Side-chain recognition between a nanobody and the plasmid stabilization protein ParE

The starting design is a nanobody of 116 residues that has no well-defined position on its target, the plasmid stabilization protein ParE from Pseudomonadota. Every structure and binding outcome described here is computed, not measured.

Target sequence: MVKPWRLTPLAEGNLADIAVWTVDGFGQAQAIHYRDALIARINALAAGVLPHPRPCSVLMQPRSSISRLTYFREGGHYIIMRETDELLEIIGFLHESSNLPDLLEALS

Starting nanobody sequence: EVQLVESGGGLVQPGRSLTLSCAASGFTISSNMMGWYRQAPGKQRELVAAIQGSVTYYADSVKGRFTISRDNAKNSIYLQMNSLRPEDTALYYCAAGDYGTRKLYWGQGTQVTVSS

This is the structural model for those sequences.
Amino acid sequence: MVKPWRLTPLAEGNLADIAVWTVDGFGQAQAIHYRDALIARINALAAGVLPHPRPCSVLMQPRSSISRLTYFREGGHYIIMRETDELLEIIGFLHESSNLPDLLEALS
Amino acid sequence: EVQLVESGGGLVQPGRSLTLSCAASGFTISSNMMGWYRQAPGKQRELVAAIQGSVTYYADSVKGRFTISRDNAKNSIYLQMNSLRPEDTALYYCAAGDYGTRKLYWGQGTQVTVSS
Repeated sequence: MVKPWRLTPLAEGNLADIAVWTVDGFGQAQAIHYRDALIARINALAAGVLPHPRPCSVLMQPRSSISRLTYFREGGHYIIMRETDELLEIIGFLHESSNLPDLLEALS
Repeated sequence: EVQLVESGGGLVQPGRSLTLSCAASGFTISSNMMGWYRQAPGKQRELVAAIQGSVTYYADSVKGRFTISRDNAKNSIYLQMNSLRPEDTALYYCAAGDYGTRKLYWGQGTQVTVSS
């Protein structure tokens, strides 16, 4: 049984930005291919396929903030998630070179 | 300054293999999109293969014959080209997309010629 999932408005915007940049640099075929890889990863995570996502608190050190969010790295982005028993919610797609502690703190 | 330096091109017979290398300096490739393009005489430049993280892409014309790979420690990407055909003859360019600056960088190219 695959858990239902959805994108937040922020995650939708992140995905659109990734697509625009990828089309501008590497063309539509690569942009579609990369988007599909991100979606396939989300489907695998929703199905509980190993490896499992890790707590975002690992990325926020040395800060003392406690985050209920998890992450999974796919391609050059962190997929940021919140999971309950009923839903996998995709919070954002953050480029791995961004200031992750600041961005994750704002999301928490 | 960002530089991309290709190497490994040459003249080979059909059915043989070559490995192209692209060494990057002035930026870090690990999280950015990297790719190989080629341009044959009289044709438009085309994307041959791309890599971002673990995600790879191949043009249909090279699937199963070409493999892109990345070595983050050497800040380099590679294109393993097997079962080369005359239609693979082209000038091969390394390209890098810097997400932070939104710029695309190009190498000068390395010539691959596949001929009997």

Residues are numbered sequentially along each chain, not by an antibody convention. Each trial makes a mutation in the incumbent, the best design so far, and is judged against it.

Trial 1 makes G53A in CDR2, and the predicted effect is negative. The mutation adds a methyl group and restricts the backbone, but neither version is placed reliably on ParE, so contacts cannot explain the result.

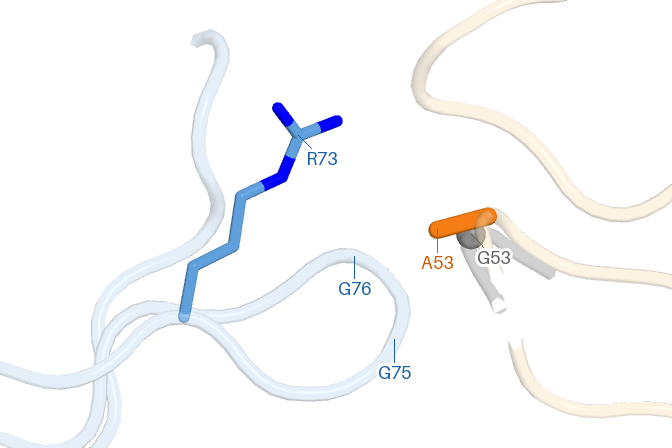
G53A near target R73, G75 and G76, with the old side chain in gray, the new one in orange and target residues in blue. The close-ups each come from a single predicted structure, whose polar contacts are dashed; the text follows the consensus of the predictions, so the two can differ.

Trial 2, S31T in CDR1, scores about level with the incumbent. Threonine keeps the hydroxyl of serine and adds a methyl branch. The binding mode remains uncertain, and serine stays.

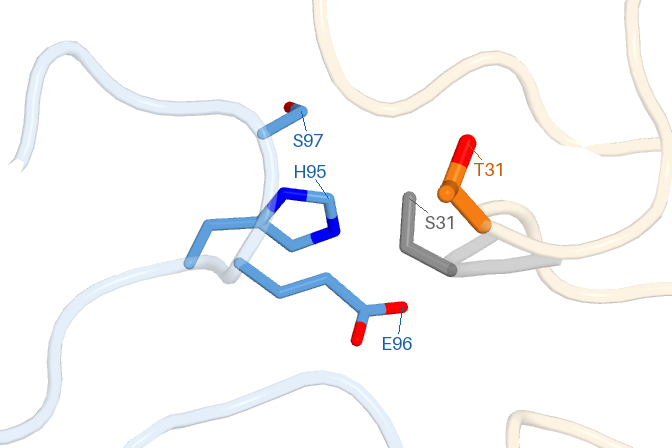
S31T beside target H95, E96 and S97.

With G35Y in CDR1, the nanobody of trial 3 is predicted to bind more weakly. An aromatic ring may be hard to accommodate where there was no side chain, although there is no dependable complex in which to check this.

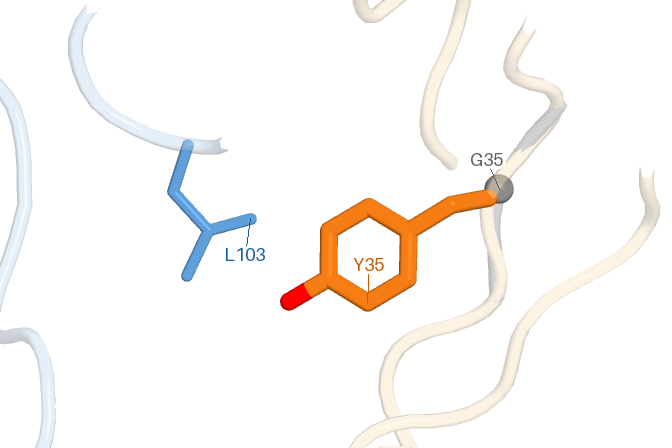
G35Y with target L103, the old binder laid onto the new pose.

Trial 4 introduces D98V in CDR3 and scores above the starting design. The nanobody now takes a defined position, with V98 just grazing target W21. So slight a contact is unlikely to account for the gain alone, and the benefit may lie in removing a carboxylate that is costly to shield from water near a tryptophan. The D98V variant becomes the incumbent.

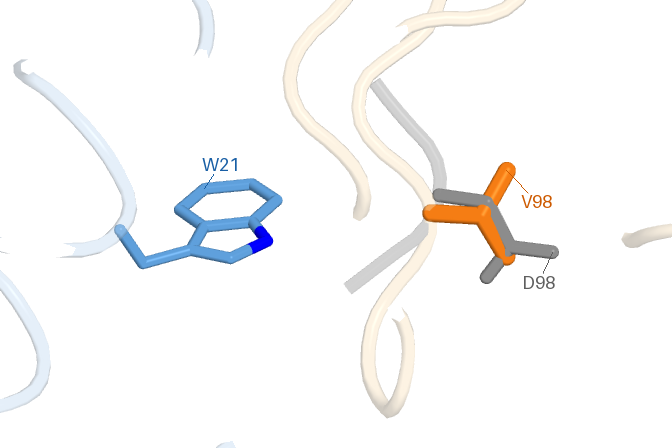
D98V beside target W21.

In trial 5, G53Q has a strongly negative predicted effect. The incumbent's G53 lightly brushes G75 and G76 in a target loop, whereas the glutamine variant cannot be placed with confidence. Glycines let two backbones approach closely, and a long side chain plausibly obstructs that approach.

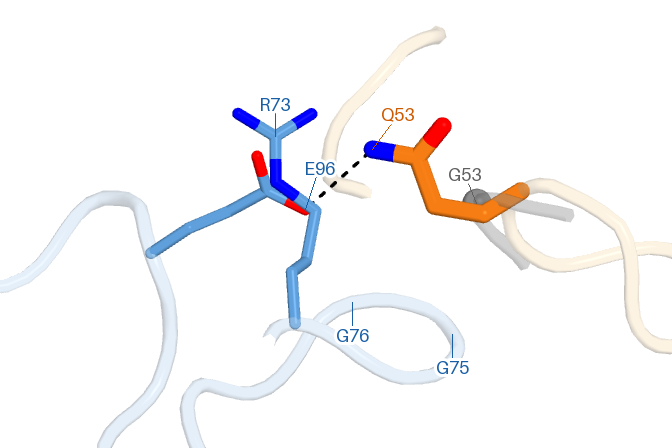
G53Q with target R73, G75, G76 and E96.

Trial 6, G53E, scores far below the incumbent. The light contact with target G75 and G76 again gives way to an uncertain binding mode. Since alanine, glutamine and glutamate all fare worse than glycine, limited room or backbone geometry is a likelier common cause than charge.

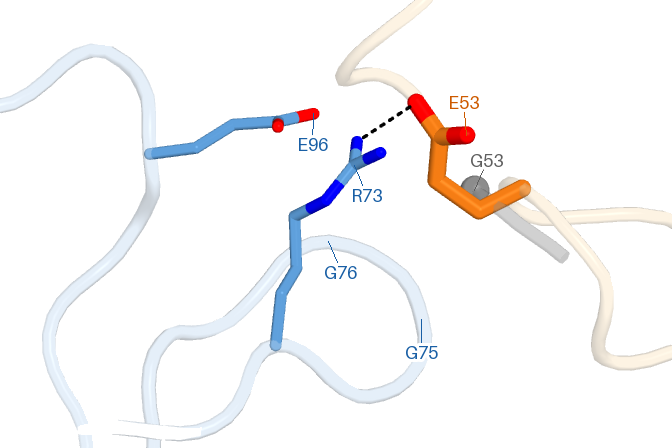
G53E with target R73, G75, G76 and E96.

Trial 7 makes V55I in CDR2, and the variant is predicted to bind more tightly. Valine rests against target Y34, A37 and G75; isoleucine keeps these contacts and also reaches E74. Elsewhere, binder A50 comes against target Q30, while binder R102 loses its salt bridge to target D24. The extra carbon appears to fill the space between the target's helix and the segment around E74 more fully. V55I is carried forward, making D98V+V55I the incumbent.

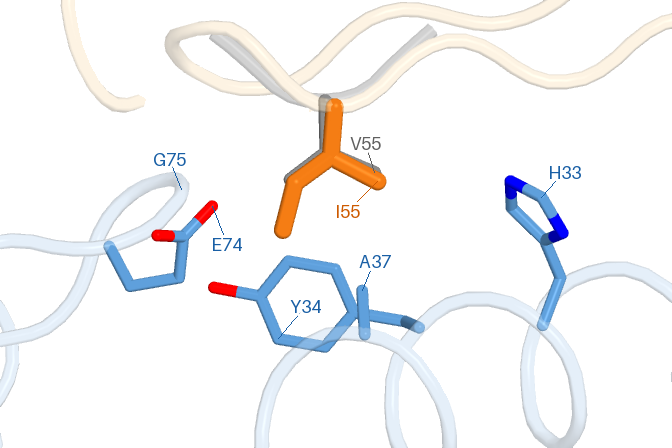
V55I among target H33, Y34, A37, E74 and G75.

The predicted effect of T56Q, the CDR2 mutation of trial 8, is neutral. Both residues form a hydrogen bond to target H33 through their own backbone, which probably explains why the side chain matters little. T56 is kept.

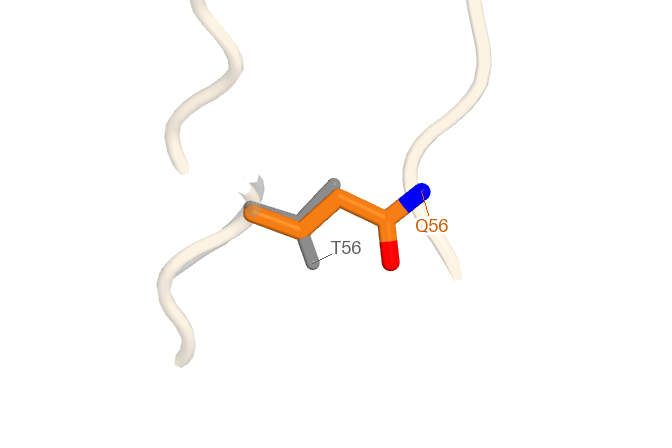
T56Q, with no target residue near enough to be drawn.

Trial 9, S31Q, scores below the incumbent. Serine makes a backbone hydrogen bond to target H95, lies against E96 and forms a hydrogen bond with S97. Glutamine preserves the hydrogen bonds but gives up the E96 contact. Binder A50 also parts from target Q30, and binder Y99 from target S98. Together with the earlier tolerance of threonine, this suggests that a short side chain fits this target loop better.

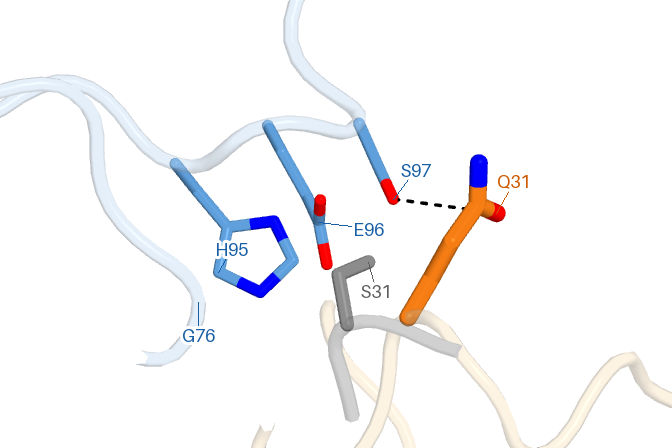
S31Q with target G76, H95, E96 and S97.

Trial 10 places M33F in CDR1, and the nanobody is predicted to bind far more weakly. Methionine nestles among W21, T22, F26, Q30 and Y34 on the helical part of the target; with phenylalanine, no reliable complex emerges. Both residues are hydrophobic, so shape is the probable difficulty: a rigid ring cannot follow a recess as a flexible chain can.

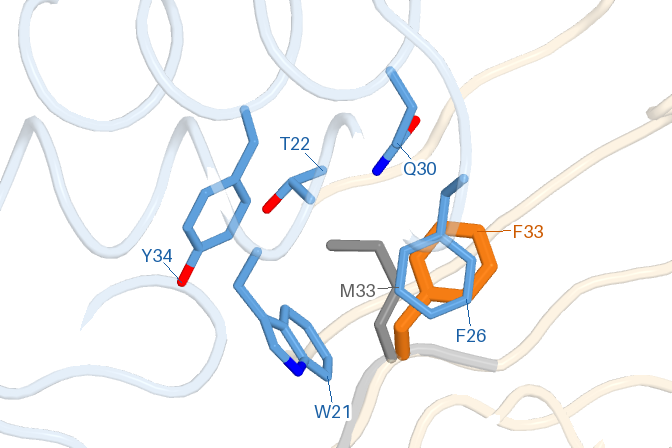
M33F among target W21, T22, F26, Q30 and Y34.

In trial 11, L104Q in CDR3 leaves predicted binding essentially unchanged. Leucine lies against target G25 and F26. Glutamine stays against G25 and forms a hydrogen bond to its backbone, but loses F26. Meanwhile, binder Y37 loses its own hydrogen bond to that backbone, and binder M33 and Y99 lose contact with target Q30 and S98, respectively. Gains and losses seem to cancel, and the mutation is not retained.

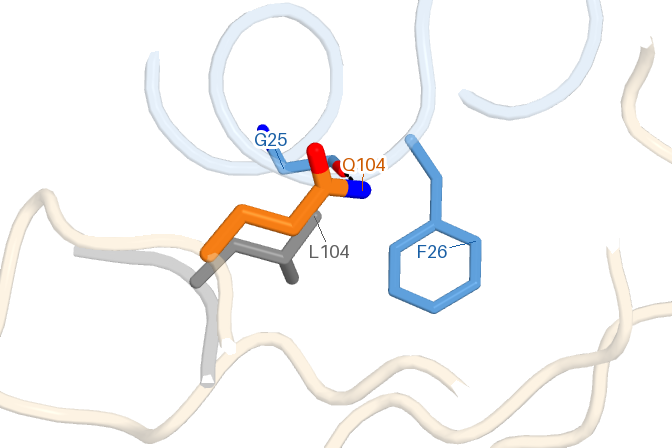
L104Q beside target G25 and F26.

For M33P in trial 12, the predicted effect is strongly negative. The nanobody again loses its defined position. Proline lacks the reach of methionine toward the target's aromatic residues, and it also removes a backbone hydrogen-bond donor and constrains the chain. Any of these could contribute.

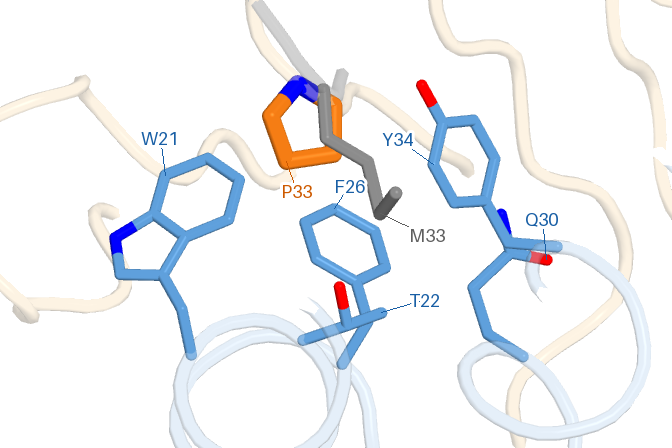
M33P among target W21, T22, F26, Q30 and Y34.

Trial 13, L104H, scores far above the incumbent. Where leucine meets only target G25 and F26, histidine also lies against W21 and D24, and forms hydrogen bonds to D24 and to the backbone of W21. The surroundings adjust: binder L47 gains contact with target Q30 and binder A95 with target F26, while binder M33 draws away from target W21 and binder Y37 from target F26. The imidazole ring probably suits this site because it combines a flat packing surface with nitrogens that can donate or accept hydrogen bonds. D98V+V55I+L104H becomes the incumbent.

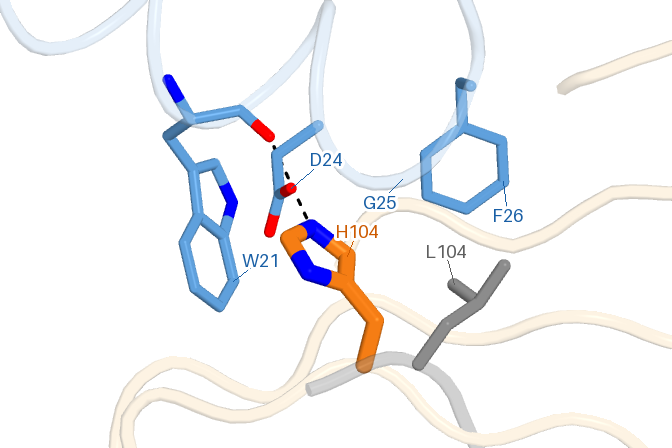
L104H with target W21, D24, G25 and F26.

Trial 14 makes S54D in CDR2, with no appreciable predicted effect. Serine only skims target E74, and aspartate has no persistent partner on the target. The position appears to contribute little, and serine remains.

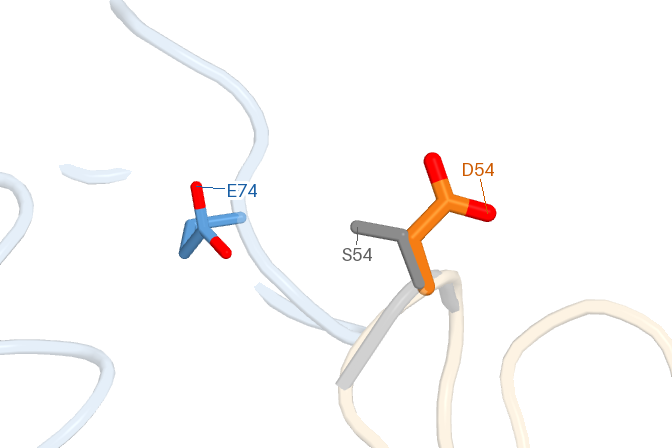
S54D near target E74.

With H104Y, the variant of trial 15 is predicted to bind more weakly. Tyrosine still covers target W21, D24, G25 and F26, keeps the hydrogen bond to the W21 backbone and adds another to W21, but it lacks the bond to D24. Binder Y37 and A50 gain contact with target F26, while binder L47 loses target Q30. Leucine and glutamine also lack the D24 bond, which suggests that it is part of histidine's advantage and that added contacts need not make up for a well-matched polar one.

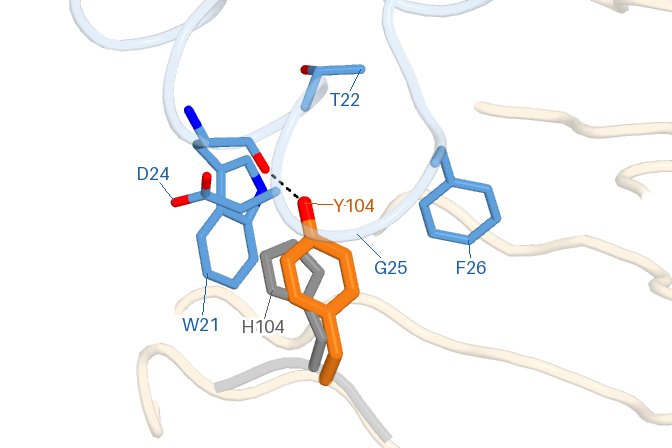
H104Y with target W21, T22, D24, G25 and F26.

Trial 16, G100D in CDR3, scores on a par with the incumbent. Glycine has no lasting contact with ParE, and aspartate comes only marginally against target S97. There seems to be room for a charged side chain here but little for it to do, so the incumbent stands.

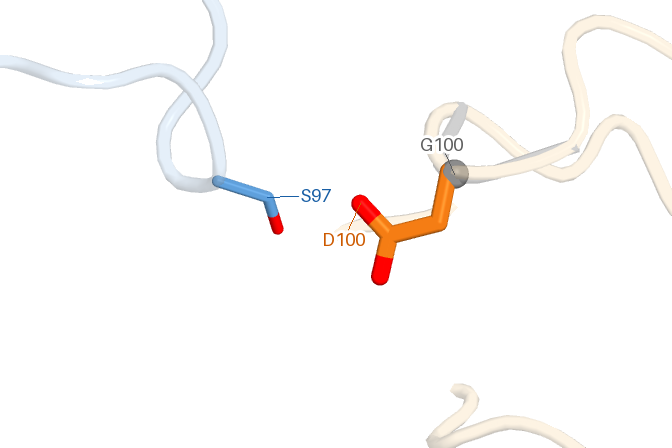
G100D near target S97.

In trial 17, Q52T in CDR2 is predicted to bind about as tightly as the incumbent. Glutamine rests on target Y34 and G76, threonine on Y34 and G75, and binder A50 loses its contact with target Q30. Keeping Y34 while exchanging one loop glycine for its neighbour appears to be an even trade. Q52 is retained.

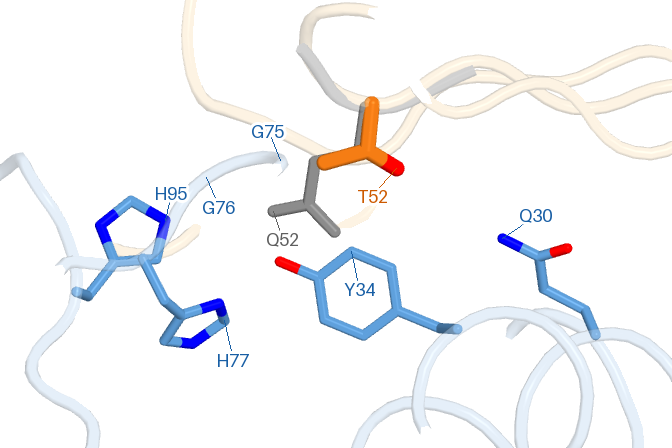
Q52T with target Q30, Y34, G75, G76, H77 and H95.

Trial 18 makes G35L, and the predicted effect is strongly negative. Glycine sits just within reach of target F26, and with leucine the binding mode becomes uncertain. Tyrosine is also unfavorable here, so the absence of a side chain may be what leaves room for the target's ring.

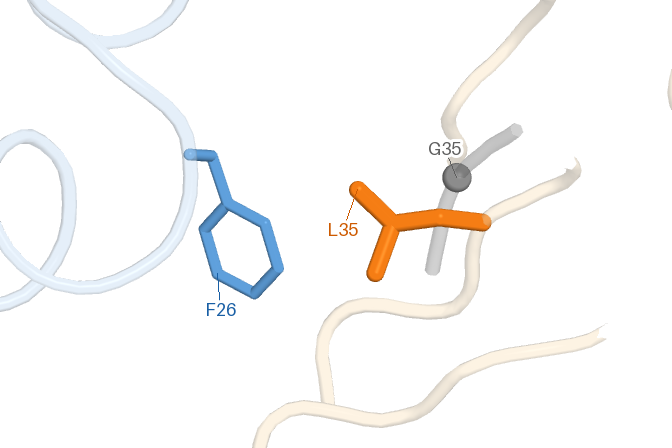
G35L beside target F26.

The best design of the series is D98V+V55I+L104H, which scores far above the starting design and has a confidently predicted interface.

Its sequence is: EVQLVESGGGLVQPGRSLTLSCAASGFTISSNMMGWYRQAPGKQRELVAAIQGSITYYADSVKGRFTISRDNAKNSIYLQMNSLRPEDTALYYCAAGVYGTRKHYWGQGTQVTVSS

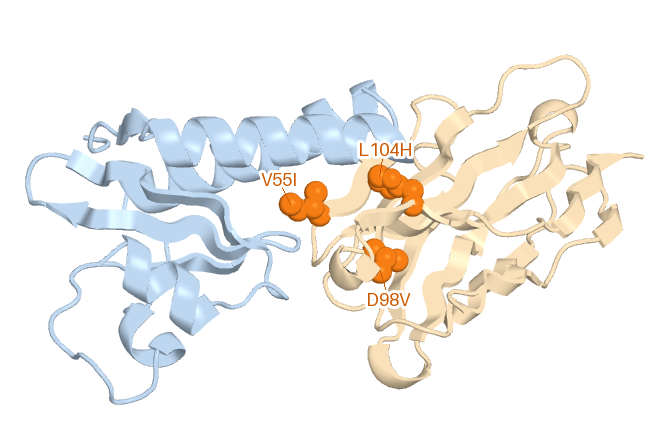
The whole final complex, with the target in pale blue, the binder in pale orange and the side chains that differ from the start as orange spheres.

The predictions favor a binder that covers the helical surface of ParE from W21 to A37, especially around F26, and reaches the loops at G75 and S97. On the helical surface, they favor flexible, hydrophobic methionine at binder position 33 and histidine at 104, where a compact ring can both pack and form hydrogen bonds with target W21 and D24. Binder L47 and A95 help enclose target F26, binder Y37 bonds to the backbone of target G25, and binder A50 and Y57 meet target Q30. Isoleucine is preferred to valine at binder position 55, and valine to aspartate at 98. Along target H95 to S98, the favored arrangement is a small hydroxyl-bearing residue at binder position 31, with binder Y99 supplying packing.

The predictions argue against replacing binder G35 or G53, putting phenylalanine or proline at 33, lengthening 31 to glutamine, or enlarging H104 to tyrosine. Binder positions 52, 54, 56 and 100 accept the polar substitutions tried, without a predicted gain in binding.